Nanobody Design Against a HicA Family Toxin

Target, a bacterial addiction module toxin of the HicA family: MPLSGKDMRKLFLEVGYEIDSGGGKGSHWKLKKSGCPTAIVPNHKTLKPGTEHSLKKLLKAAGGKTK

Starting binder, a 126-residue nanobody: QVQLQESGGGLVQAGGSLRLSCAASERTFSDYSVGWFRQGPGKEREFAAAIMALSGTTYYADSVKGRFTISRDNDKNTVYLQMNSLKPDDTAVYYCAAGSPGYSINKFKLGKSDYWGQGTQVTVSS

Predicted starting complex, target first:
Amino acid sequence: MPLSGKDMRKLFLEVGYEIDSGGGKGSHWKLKKSGCPTAIVPNHKTLKPGTEHSLKKLLKAAGGKTK
Amino acid sequence: QVQLQESGGGLVQAGGSLRLSCAASERTFSDYSVGWFRQGPGKEREFAAAIMALSGTTYYADSVKGRFTISRDNDKNTVYLQMNSLKPDDTAVYYCAAGSPGYSINKFKLGKSDYWGQGTQVTVSS
Repeated sequence: MPLSGKDMRKLFLEVGYEIDSGGGKGSHWKLKKSGCPTAIVPNHKTLKPGTEHSLKKLLKAAGGKTK
Repeated sequence: QVQLQESGGGLVQAGGSLRLSCAASERTFSDYSVGWFRQGPGKEREFAAAIMALSGTTYYADSVKGRFTISRDNDKNTVYLQMNSLKPDDTAVYYCAAGSPGYSINKFKLGKSDYWGQGTQVTVSS
């Protein structure tokens, strides 16, 4: 089931990313977490499959640390 | 409007184990990130463990890492905290807490939450 940009943003927020206030004209959110790559999340109702896949990989690496 | 109820607290000897349960009312508890917090005598409430709703990621305070395990059973609408190798310093009131979907682990680590249980006493004797 495809995620929205808002859903993806929530996943990144859960694992400690913060919204960077310096975002563009509202087409995407820039999310940052110390020691992790910047995540660029499009503000779309339905993420493209390639974008969703790439963000899930980043999310897993950034929040998938075991215990 | 999530109502949380902790259970499983009690008196245990050092080196022993306890399992705490956090049950929710009839709402979909699986949608919430859940944290366990504790407040020892004369101390501030501190973060102990969390399991995040959307990612499933678990987090532990350094003081409990390796000894405590958080888990959830969505079919039973319950989150557990297994506490092994208990020490007198683990003596505290343990609180279950819940955050809405997307709740940040950073907020839990700062001692914040949207909903709180009433707490259950854990006492570890030496």

The site centres on a target helix carrying Lys10, Leu11, Leu13, Glu14 and Val15, followed by a loop with Gly16 and Glu18. The nanobody approaches it with its CDR2 and CDR3 loops. Numbering is sequential along each chain, with no antibody scheme applied. Every structure and outcome here is computed by a prediction model, and none is measured. Each design edits the binder and is compared with the current lead, initially the starting sequence.

Q: What does p.Met52Lys do in CDR2?

A: It ranks far lower and is dropped. Met52 packs against the target's Glu14, whereas the lysine variant has no reliable docked structure. Although lysine could pair with glutamate, this spot may suit an uncharged side chain better.

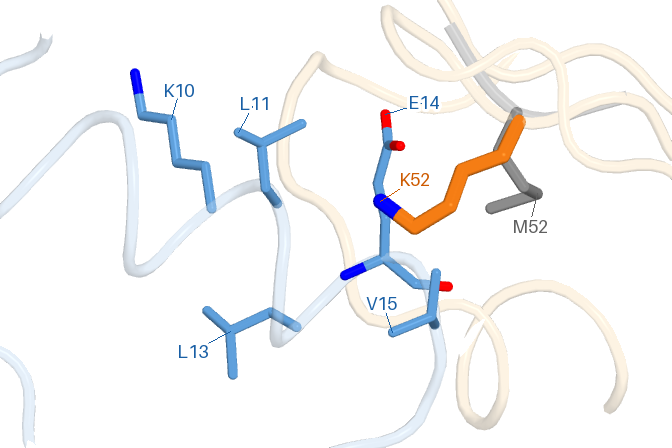
p.Met52Lys overlaid on the lead's pose near Glu14, with the old side chain gray, the new one orange and target residues blue, as in all close-ups. Throughout, dashed lines are the polar contacts of just the one model drawn; the discussion ignores those that don't recur across predictions.

Q: How does p.Tyr59Trp, also in CDR2, fare?

A: It scores above the start and becomes the current lead. Tyr59 only grazes the target's Glu14 and Val15, while tryptophan rests against Val15 and Thr66. Its larger ring probably reaches nonpolar surface that tyrosine leaves uncovered.

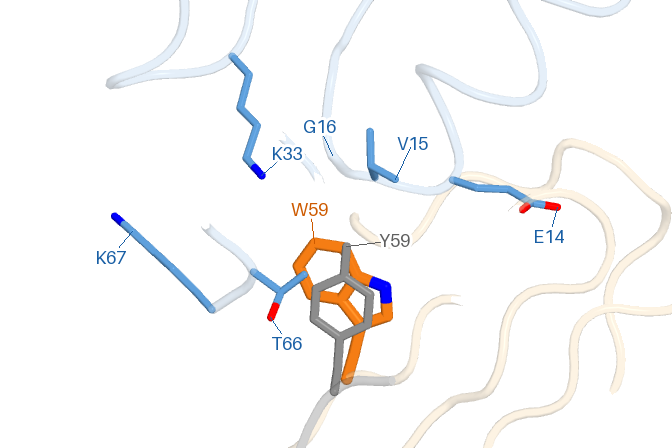
p.Tyr59Trp with target Glu14, Val15 and Thr66.

Q: What follows from p.Leu54Tyr in CDR2?

A: Predicted binding is much weaker, so leucine stays. Leu54 lies against the target's Lys10, Leu11 and Glu14, and its backbone hydrogen-bonds to Glu14. With tyrosine, the model cannot place the binder confidently, perhaps because the rigid ring fits poorly along the helix.

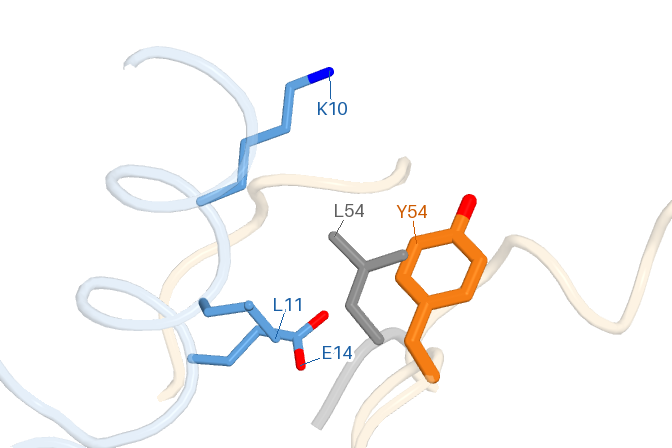
p.Leu54Tyr overlaid on the lead's pose beside target Lys10, Leu11 and Glu14.

Q: What is the effect of p.Ser55Thr in CDR2?

A: It comes out ahead in the prediction and joins Trp59 in the current lead. Ser55 touches the target's Glu14 and hydrogen-bonds to it through both backbone and side chain. Threonine preserves all this and also packs against Leu11, plausibly through its extra methyl group.

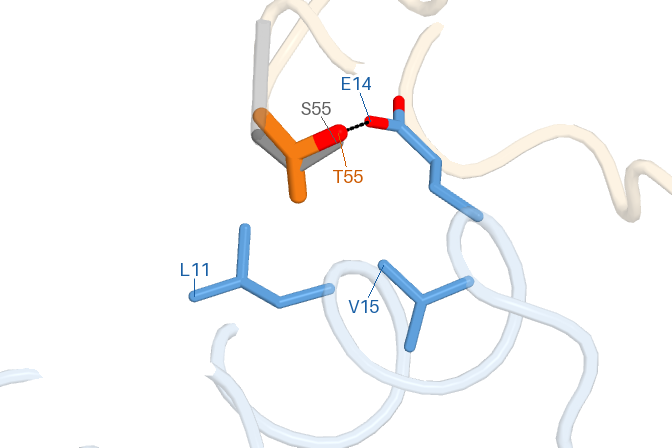
p.Ser55Thr with target Leu11, Glu14 and Val15.

Q: How does p.Thr57Ser in CDR2 compare?

A: It scores far below the current lead and is discarded. Thr57 sits against the target's Thr66, and the serine variant yields no dependable complex. The missing methyl may matter for packing or loop shape.

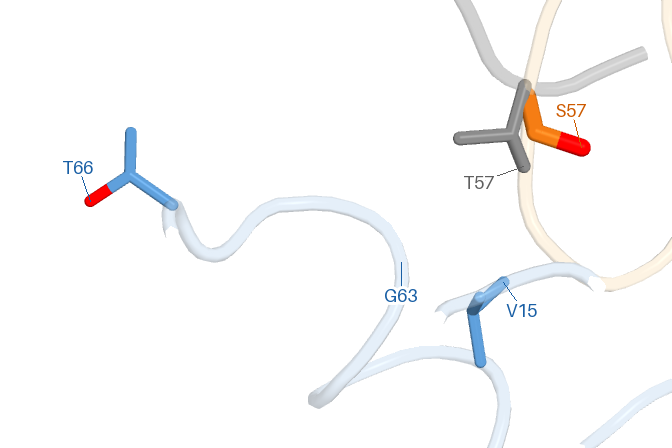
p.Thr57Ser with target Val15, Gly63 and Thr66.

Q: What does p.Leu54Tyr do with Thr55 now beside it?

A: It again ranks far lower, and Leu54 remains. Leucine still contacts the target's Lys10, Leu11 and Glu14, and tyrosine again leaves the docking uncertain. Seeing this in two backgrounds supports a preference for the smaller, aliphatic side chain.

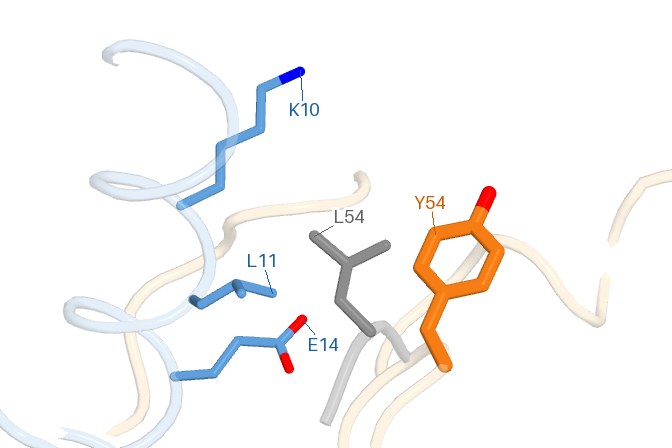
p.Leu54Tyr overlaid on the newer lead's pose beside target Lys10, Leu11 and Glu14.

Q: What happens with p.Ile105Val in CDR3?

A: The edit is expected to reduce affinity sharply and is not kept. In the current lead, Ile105 packs against the target's Glu14 and forms a backbone-to-backbone hydrogen bond with Leu13. Valine gives no trustworthy pose, suggesting that even one carbon matters for seating this backbone.

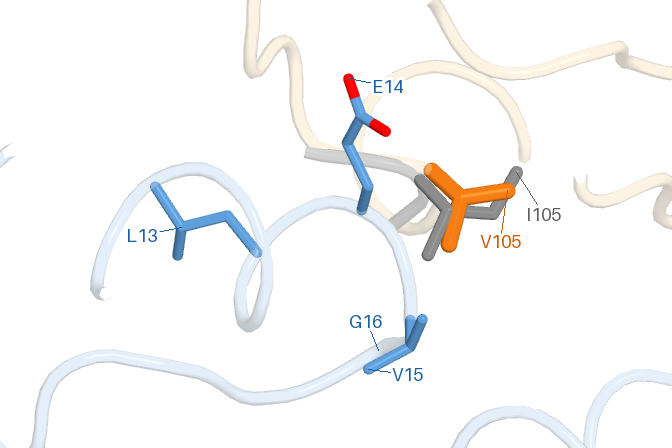
p.Ile105Val overlaid on the lead's pose near target Leu13, Glu14 and Val15.

Q: Where does p.Ser33Gly in CDR1 rank?

A: Far below the current lead, which is retained. Ser33 hydrogen-bonds to the target's Glu14, while the glycine variant has no convincing placement. Glycine both removes the side chain and loosens the backbone, and this design cannot separate those effects.

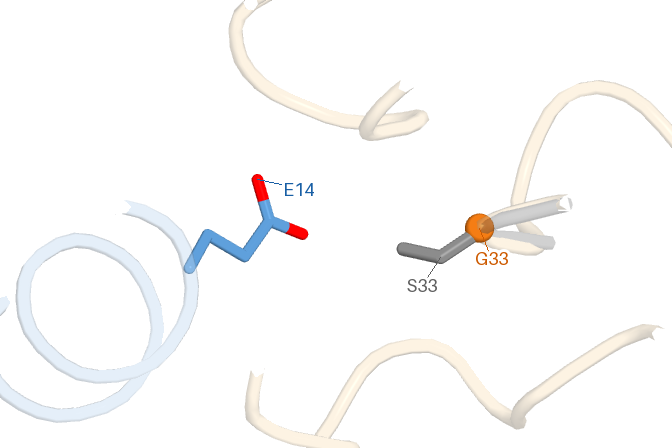
p.Ser33Gly overlaid on the lead's pose with target Glu14.

Q: What comes of p.Ile105Ala in CDR3?

A: It falls far behind in the prediction and is set aside. Alanine removes most of the side chain that meets the target's Glu14, and no confident complex emerges. As with valine, the space may be underfilled.

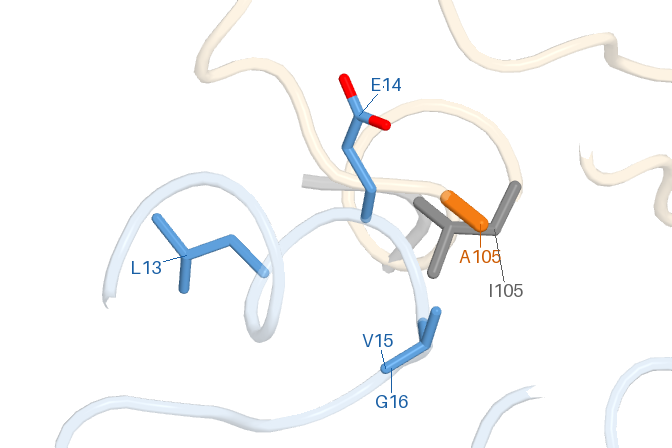
p.Ile105Ala overlaid on the lead's pose near target Leu13, Glu14 and Val15.

Q: How does p.Gly102Phe in CDR3 perform?

A: Predicted binding is far weaker, so glycine stays. Gly102 just brushes the target's Lys10, Leu13 and Glu14, and phenylalanine leaves the binding arrangement unresolved. The ring may lack room, or the loop may need a bend that glycine allows.

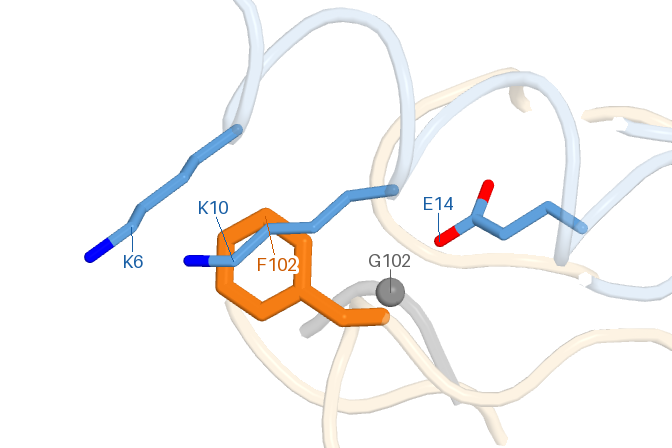
p.Gly102Phe overlaid on the lead's pose near target Lys6, Lys10 and Glu14.

Q: What does p.Ser33Asn do in CDR1?

A: It ranks about level, and the current lead stands. Asparagine gives up serine's hydrogen bond to the target's Glu14, leaving only faint contact. Elsewhere, binder Ser104 gains packing against Leu13, and binder Asn106 loses its bond to the Gly16 backbone. Serine's bond thus looks dispensable, so the glycine result may instead reflect flexibility or lost bulk.

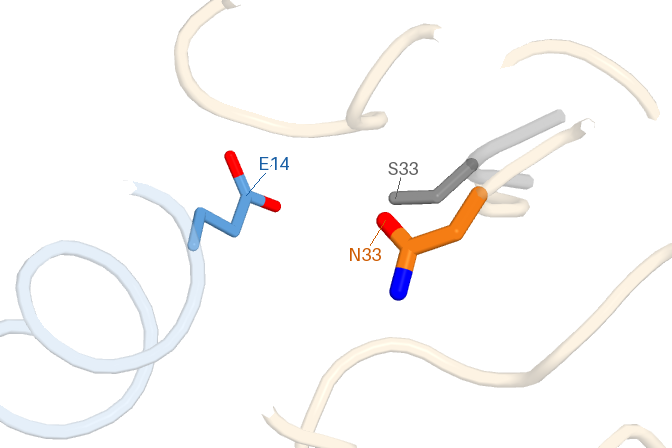
p.Ser33Asn with target Glu14.

Q: And p.Ile105Leu in CDR3?

A: It scores far below the current lead and is dropped. Leucine matches isoleucine in size, yet the model finds no reliable way to dock it where Ile105 meets the target's Leu13 and Glu14. Together with valine and alanine, this suggests that both size and branching matter.

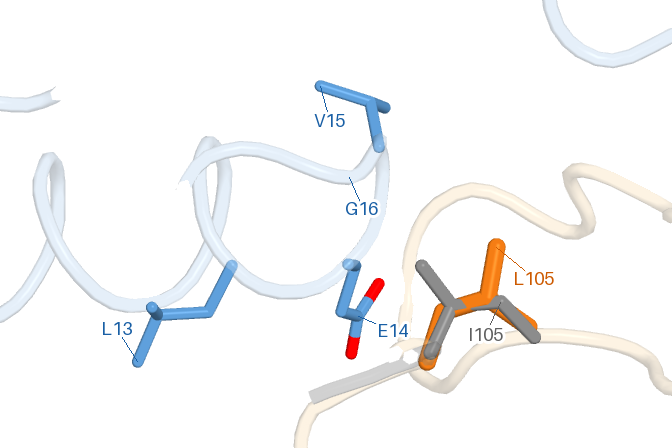
p.Ile105Leu overlaid on the lead's pose near target Leu13, Glu14 and Val15.

Q: What is the outcome of p.Asn106Tyr in CDR3?

A: It ranks much lower and is not adopted. Asn106 hydrogen-bonds to the target's Gly16 backbone and to Glu18, which it also packs against. The tyrosine variant cannot be positioned with confidence, possibly because its hydroxyl lies too far out to replace the compact amide.

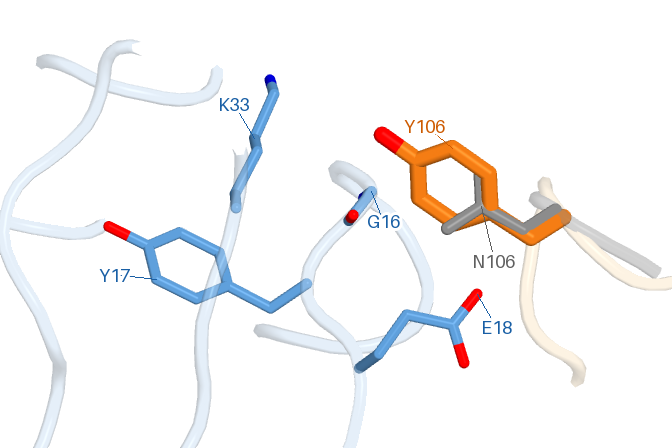
p.Asn106Tyr overlaid on the lead's pose near target Gly16, Tyr17 and Glu18.

Q: How does p.Thr55Glu in CDR2 fare?

A: A large reduction in affinity is expected, so threonine stays. Thr55 packs against the target's Leu11 and Glu14 and hydrogen-bonds to the latter, whereas glutamate gives no credible pose. Unlike serine and threonine, it cannot normally donate a side-chain hydrogen bond, and its charge probably repels Glu14.

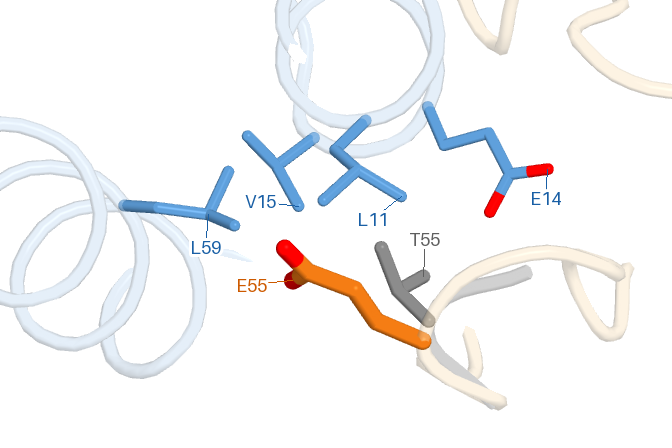
p.Thr55Glu overlaid on the lead's pose near target Leu11, Glu14 and Val15.

Q: What results from p.Asn106His in CDR3?

A: It comes out far behind in the prediction, and Asn106 remains. No dependable structure shows histidine taking over the bonds to the target's Gly16 and Glu18. Like tyrosine, it can hydrogen-bond, so the difficulty may be fitting a ring here.

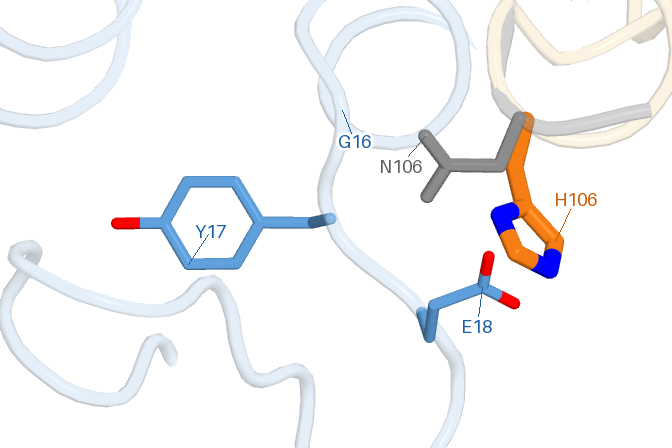
p.Asn106His overlaid on the lead's pose near target Gly16, Tyr17 and Glu18.

Q: What does p.Tyr103Lys do in CDR3?

A: It ranks higher and becomes the current lead. Both side chains make only marginal contact with the target's Leu13 and Glu14, so direct contacts do not explain the gain. Elsewhere, binder Thr57 picks up packing against Val15 and Ser104 against Leu13, while Ser33 loses its bond to Glu14. A small shift in the binder's seating may contribute.

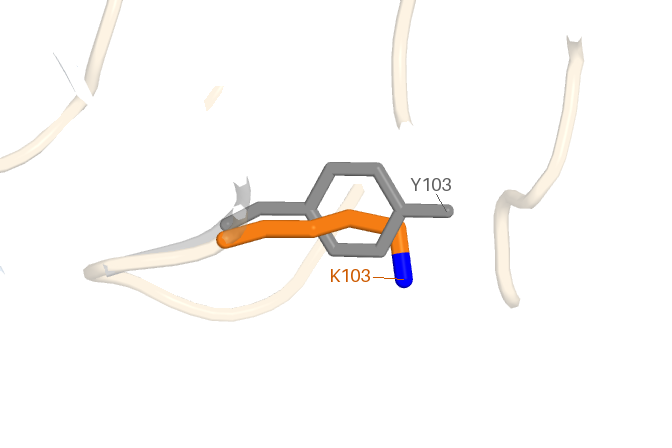
Close-up of p.Tyr103Lys, with no target residue near enough to be drawn.

The best design overall carries p.Ser55Thr/p.Tyr59Trp/p.Tyr103Lys. It ranks far above the start, and its predicted interface is moderately confident.

Final sequence: QVQLQESGGGLVQAGGSLRLSCAASERTFSDYSVGWFRQGPGKEREFAAAIMALTGTTWYADSVKGRFTISRDNDKNTVYLQMNSLKPDDTAVYYCAAGSPGKSINKFKLGKSDYWGQGTQVTVSS

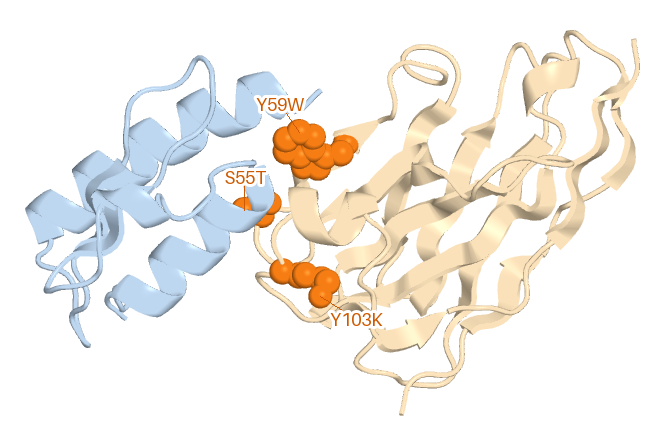
The final complex, with the target pale blue, the binder pale orange and the changed side chains as orange spheres.

The predictions favor a binder that surrounds the target's Glu14 with uncharged packing and hydrogen bonds. Binder Met52, Leu54 and Ile105 pack against it, the backbones of Ala53, Leu54, Thr55 and Gly102 bond to it, and Thr55 adds a small hydroxyl side chain. Thr57 and a large aromatic at binder position 59 cover the target's Val15 and Thr66. The target's Glu18 is met by the small polar Ser104 and Asn106. Lysine is preferred to tyrosine at binder position 103, for unclear reasons, and position 33 accepts serine or asparagine.

On the binder, the predictions argue against lysine at 52, glutamate at 55, glycine at 33, aromatic rings at 54, 102 or 106, and even conservative replacements for Thr57 or Ile105.